Scientist: The starting design is a 65-residue minibinder with this sequence: GKHPVIVRAQQEDDDGEEYEDRYEYEAESYREQVELTAEDFAKVHSEEDVEHFKEFAEEMAERFL

Its target is an OsmC family protein from Parachlamydiaceae: MVKVTVLYTGELHCQVIREDPRAILETDAPLDSGGTGVSFSPTDLMASALATCIATTLALYAQRKNWDVTGMRLEVEKSMTTQPIRRIGNIVIKIQIPQDFSLEQKQALERIAASCPVHHSLHPEVKVELIFCWNN

Predicted complex (target, then binder):
Amino acid sequence: MVKVTVLYTGELHCQVIREDPRAILETDAPLDSGGTGVSFSPTDLMASALATCIATTLALYAQRKNWDVTGMRLEVEKSMTTQPIRRIGNIVIKIQIPQDFSLEQKQALERIAASCPVHHSLHPEVKVELIFCWNN
Amino acid sequence: GKHPVIVRAQQEDDDGEEYEDRYEYEAESYREQVELTAEDFAKVHSEEDVEHFKEFAEEMAERFL
């Protein structure tokens, strides 16, 4: 069990604290919801959780295979929908891995990325698209 | 419900928004996703690699969920 404390600090800002071990992050509401837009919104955190899960999955698998993925970059685009109510509709993640891998290695990493545990904690109608941009 | 994911790759001779579809899954659970991925893995990888993937996926579920 993981315990997290959320402190409302005013102006639609929250501080989120996990104590064991200690980690802190901050949230805000988006400008169109009355926030300042300075920090991550709650739905930004959901998209970021998916992207970091995919990055971690790829990195851990690569470690077991002794493949180097240093410099891997993920660019995340979150799109909202109103159908039937306001929610995340799509999350598109462009994955750049700079190393010149073989076709077999590329195929393995592409397959592994689909097996992210966080994806199955999202609403089933959230469309997830992973785009690998291999360095040529 | 199902959790659709589409995996694409940028085409080799294109710097734009043109992508090649590689894999598409609509698994209903993480366990089902792991099995579908393992089946795809077995098409081009050794039985040892498939087993290592399954062990890895189970560790991910236990440590990162």

How does the binder sit on it?

Colleague: The predictions give it no reliable placement. Every structure and binding effect we discuss is computed, and none is an experimental measurement.

Scientist: What happens with H3→L + A9→L, in the binder's first strand?

Colleague: Neither original residue has contacts we can trust. The candidate scores below the start, which remains the running best. Its placement is also uncertain, so the contacts offer no explanation.

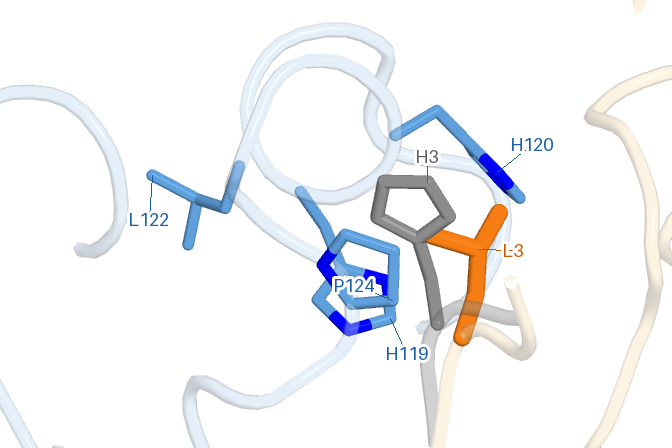
H3→L near target H119, H120, L122 and P124, with the old side chain gray, the new one orange and target residues blue. Here and below, any dashes link polar atoms that lie close in one sampled model; only those that persist from model to model count as bonds in the text.

Scientist: And Y23→E, in the second strand?

Colleague: The tyrosine's partners are likewise unknown. Predicted affinity is lower. An aromatic ring gives way to a negative charge, but without a dependable pose the cause stays open.

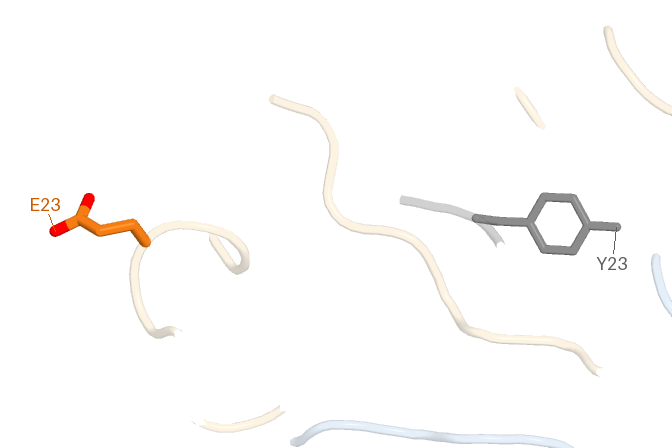
Y23→E, with the old binder overlaid on the new pose.

Scientist: What about F56→V, in the second helix?

Colleague: The phenylalanine cannot be placed against the target with confidence. With valine, the modelled interaction gets much stronger, and this becomes the running best. Binder V56 rests against T57, L60 and Y61 on a target helix. Probably the smaller hydrophobic group fits where the ring is too bulky.

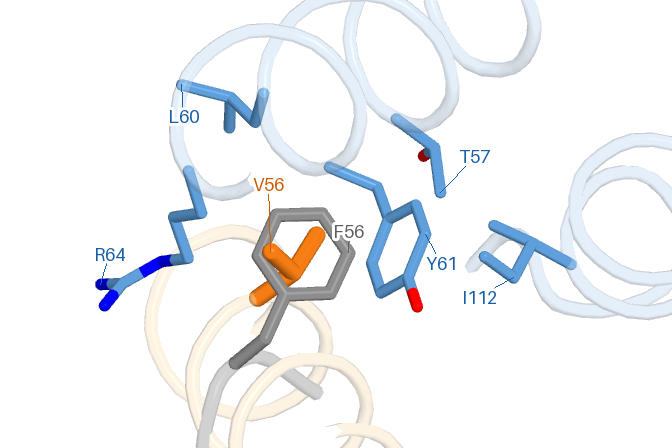
F56→V with target T57, L60, Y61, R64 and I112.

Scientist: On that background, what does P4→V do?

Colleague: This first-strand proline only grazes target H119, P124, V126 and V128. The mutation is expected to enhance affinity and is kept. Valine merely brushes target H119 and V128, but binder H3 gains a hydrogen bond to the H119 backbone, and binder V5 and V7 meet target A114. Some strand contacts with target H119, E129 and F132 disappear. Valine suits a strand better than proline, which may help its neighbours settle.

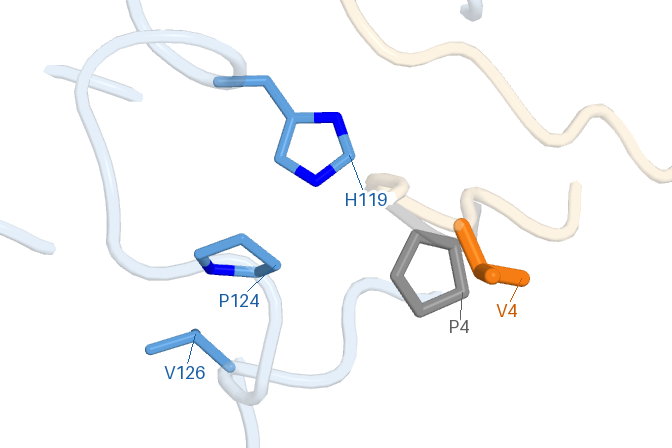
P4→V with target H119, P124 and V126.

Scientist: How about K2→H, in the loop before that strand?

Colleague: The lysine hardly reaches target P124. Predicted affinity is essentially unchanged, so lysine stays. Histidine makes the same glancing contact, suggesting a peripheral position.

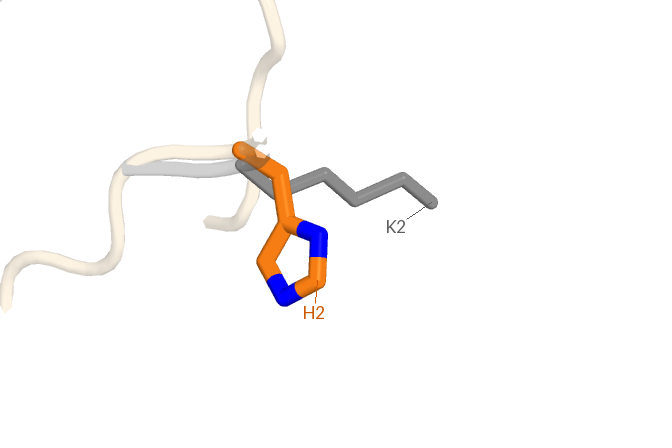
A close view of binder K2→H.

Scientist: What does D40→A do in the first helix?

Colleague: The aspartate forms a salt bridge with target R111. The candidate scores about level with the running best and is set aside. Alanine only skims R111, while binder R8 gains contact with target E129. The bridge apparently brings little net benefit.

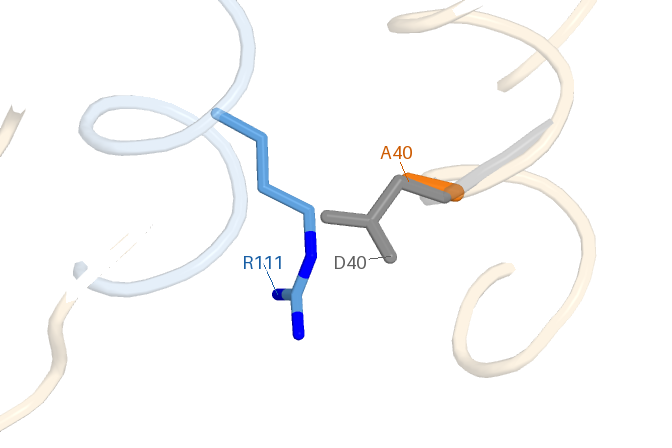
D40→A beside target R111.

Scientist: And Q11→G + T37→V, in the first strand and first helix?

Colleague: Binder Q11 touches target L103 and hydrogen-bonds to E110, while binder T37 hydrogen-bonds to target S115. Predicted affinity is higher, and both mutations carry forward. Glycine lightly touches target W134, and valine lies against target R111. Binder Q10 gains backbone hydrogen bonds with target F132 and W134, and binder E12's backbone bonds to target K106, though binder D21 and Q33 lose some packing. Longer strand pairing or nonpolar contact along the arginine could explain this, but neither mutation can be credited alone.

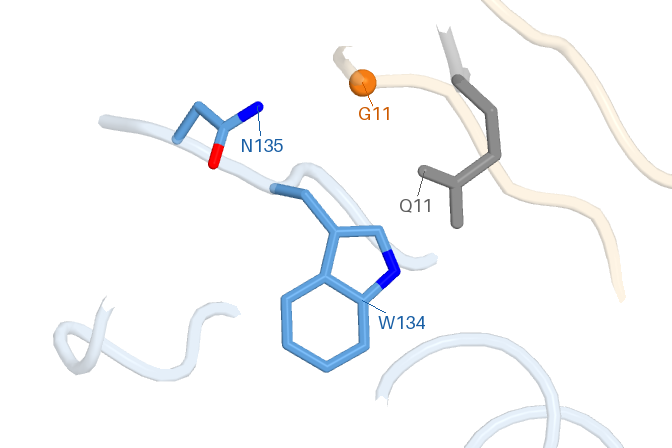
Q11→G near target W134 and N135, with the old binder overlaid on the new pose.

Scientist: What about V34→R + F41→P, both in the first helix?

Colleague: Binder V34 grazes target S115, while binder F41 nestles among target Y61, A108, R111 and I112. This candidate scores far below the running best. Arginine still only grazes S115, and proline has no persistent target contact. Proline probably empties that patch and disturbs the helix, although the arginine may contribute.

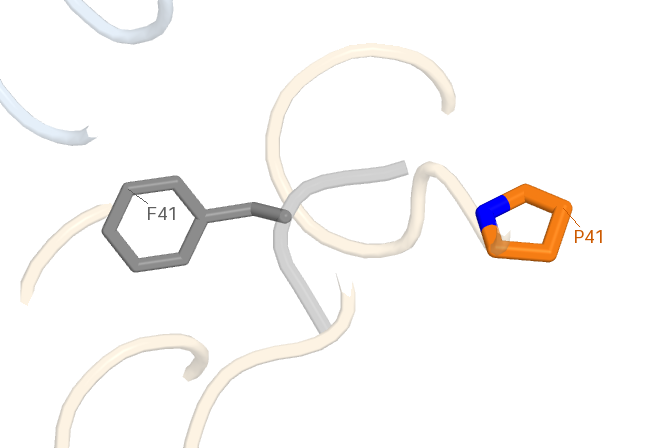
F41→P, with the old binder superimposed on the new pose.

Scientist: How does E59→L fare in the second helix?

Colleague: The glutamate touches target L60 and forms a salt bridge with target R64. The modelled interaction holds about steady, so glutamate stays. Leucine keeps the L60 contact, and binder F64 reaches target V118, perhaps offsetting the lost bridge.

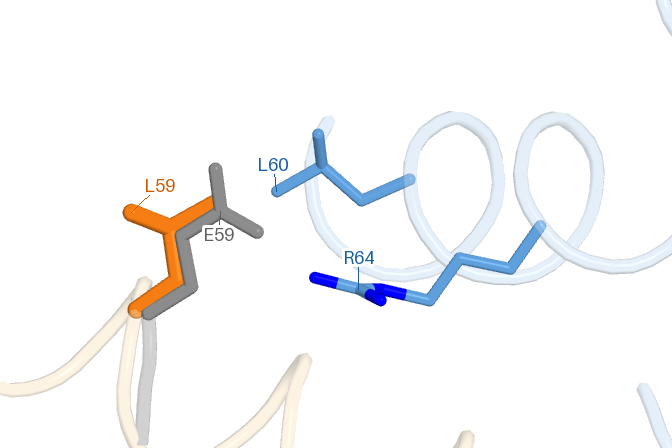
E59→L with target L60 and R64.

Scientist: And F41→L by itself?

Colleague: Again, the ring contacts target Y61, A108, R111 and I112. Predicted affinity is about the same, and the running best stands. Leucine keeps all but Y61. Elsewhere, binder Q33 lets go of target H120, while binder D21 and V56 gain packing. A sizeable hydrophobic side chain seems sufficient here, even without a ring.

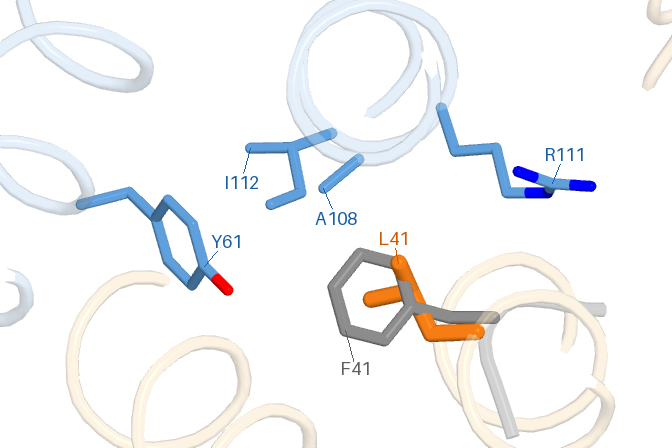
F41→L among target Y61, A108, R111 and I112.

Scientist: What comes of K2→T + F64→L, near the binder's two ends?

Colleague: The lysine brushes target P124, and the phenylalanine lies against target T56 and L60. The pair is expected to leave affinity much as it is, and neither is kept. Threonine also brushes P124. Leucine retains only L60, and binder V56 picks up target R64. The ring's extra reach looks dispensable.

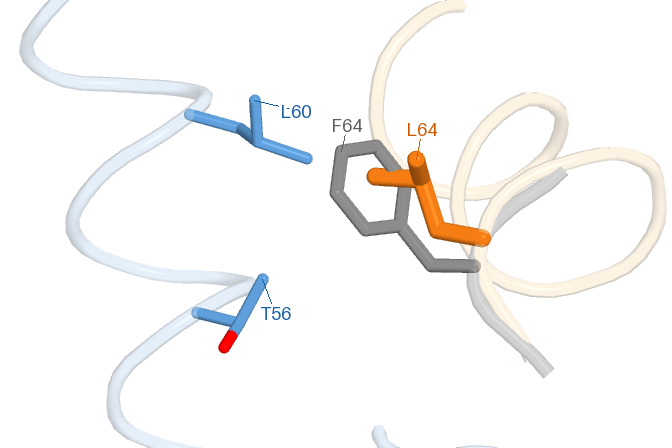
F64→L with target T56 and L60.

Scientist: What about H52→L, in the second helix?

Colleague: The histidine rests on target Y61 and R64. The candidate scores roughly even with the running best, so histidine remains. Leucine keeps both partners and adds target K65, while binder V56 loses target T57. Those changes may cancel.

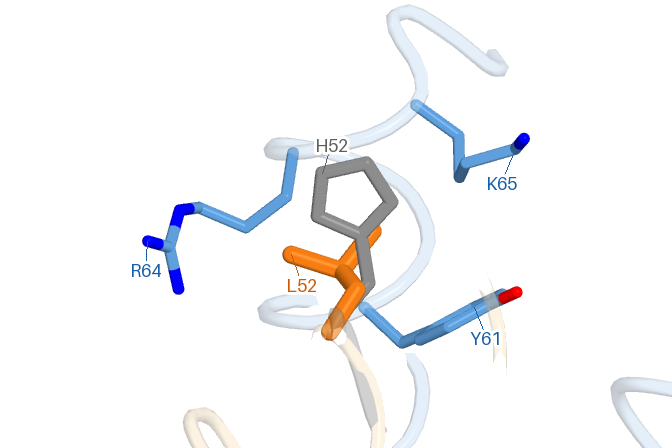
H52→L with target Y61, R64 and K65.

Scientist: And V5→I + L65→V, in the first strand and the tail?

Colleague: Binder V5 contacts target A114, V128 and L130, and binder L65 contacts target P117 and V118. The modelled interaction is about as strong, and the pair is not adopted. Isoleucine adds target H119, the shorter tail residue loses V118, and binder H3 loses its bond to the H119 backbone. Gains and losses plausibly balance.

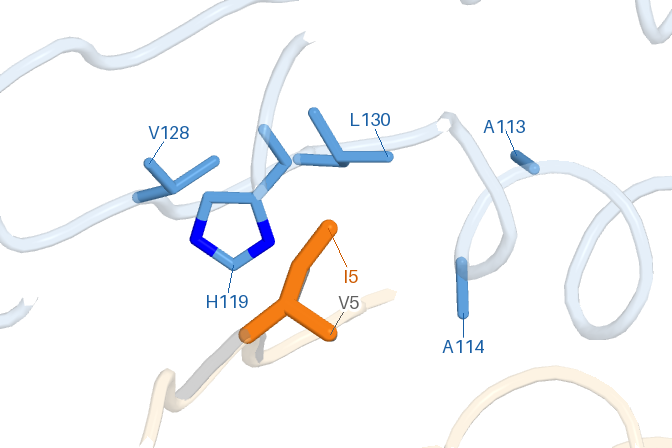
V5→I with target A113, A114, H119, V128 and L130.

Scientist: What does Q33→F do in the first helix?

Colleague: The glutamine hydrogen-bonds to the backbone of target A114, and both touches and hydrogen-bonds to target H120. The mutation is expected to reduce affinity. Phenylalanine still leans on H120 but can form neither bond, so this spot likely needs a polar group.

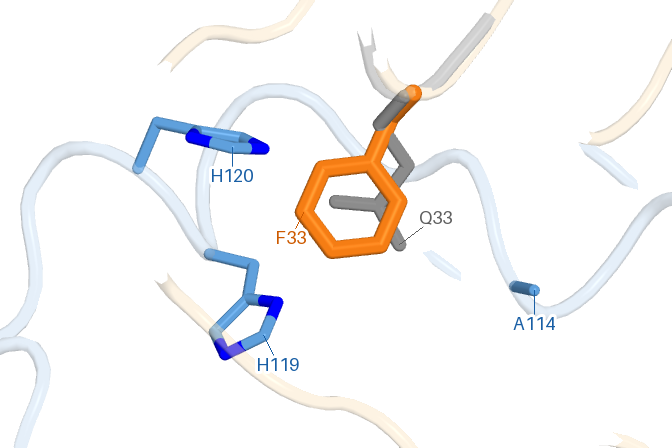
Q33→F with target A114, H119 and H120.

Scientist: How about Y19→M, in the second strand?

Colleague: The tyrosine lies along target L103 and K106 and hydrogen-bonds to target E110 and W134. The modelled interaction gets weaker. Methionine touches L103, K106 and W134 without those bonds, and binder Y23 loses its hydrogen bond to target R111. Packing alone apparently cannot replace the tyrosine's hydroxyl.

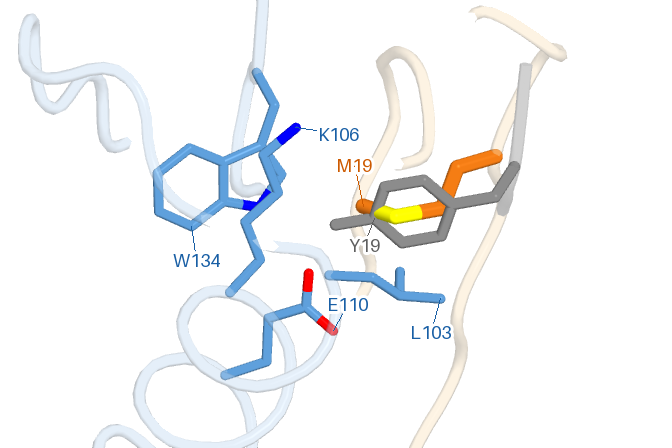
Y19→M with target L103, K106, E110 and W134.

Scientist: And V37→D, in the first helix?

Colleague: The valine sits against target R111. Predicted affinity is far lower, so valine stays. Aspartate hydrogen-bonds to the side chain and backbone of target S115, but binder H3 and Y19 lose their bonds to target H119 and W134, respectively. Partly burying a charge probably costs more than the new bonds repay. The earlier threonine reaches S115 without carrying a charge.

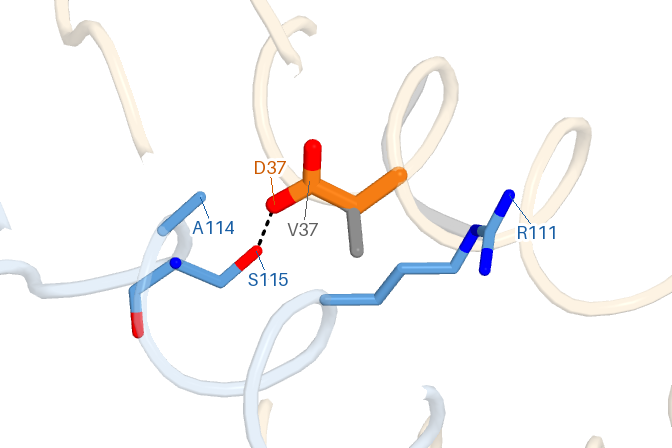
V37→D with target R111, A114 and S115.

Scientist: Which design comes out best overall?

Colleague: The one carrying P4→V + Q11→G + T37→V + F56→V, which scores far above the start and has a confidently predicted interface: GKHVVIVRAQGEDDDGEEYEDRYEYEAESYREQVELVAEDFAKVHSEEDVEHFKEVAEEMAERFL

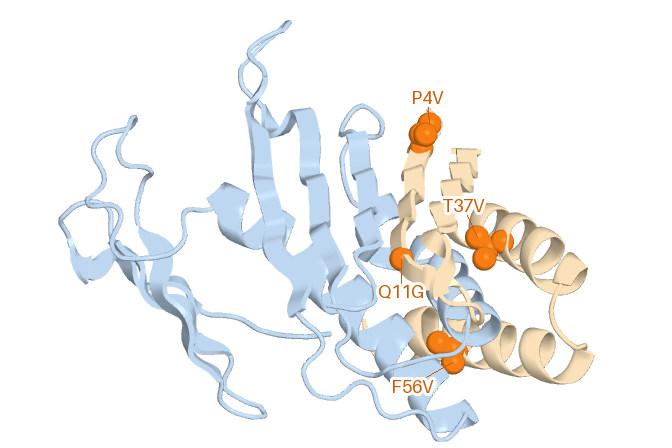
The final complex, with the target pale blue, the binder pale orange and side chains that differ from the start as orange spheres.

Scientist: So what does this target want from a binder?

Colleague: The predictions favor a first strand that pairs backbone to backbone with target V128, L130, F132 and W134, through binder I6, R8 and Q10. They prefer valine over proline at binder position 4, and favor G11 with V37 as a pair.

Against the target's helices they favor hydrophobic side chains of suitable size: compact valine at binder position 56, facing target T57, L60 and Y61, and phenylalanine or leucine at binder position 41. They also favor side chains that both pack and hydrogen-bond, with binder Y19 reaching target E110 and W134, and binder Q33 reaching target A114 and H120. The salt bridges from binder D40 and E59 each appear expendable, and binder positions 2, 5, 52, 64 and 65 tolerate the mutations tried.

The predictions argue against a bulky ring at binder position 56, a negative charge at 37 and nonpolar replacements at 19 or 33. They also disfavor proline at 41 combined with arginine at 34 and, on the starting design, glutamate at 23 or paired leucines at 3 and 9.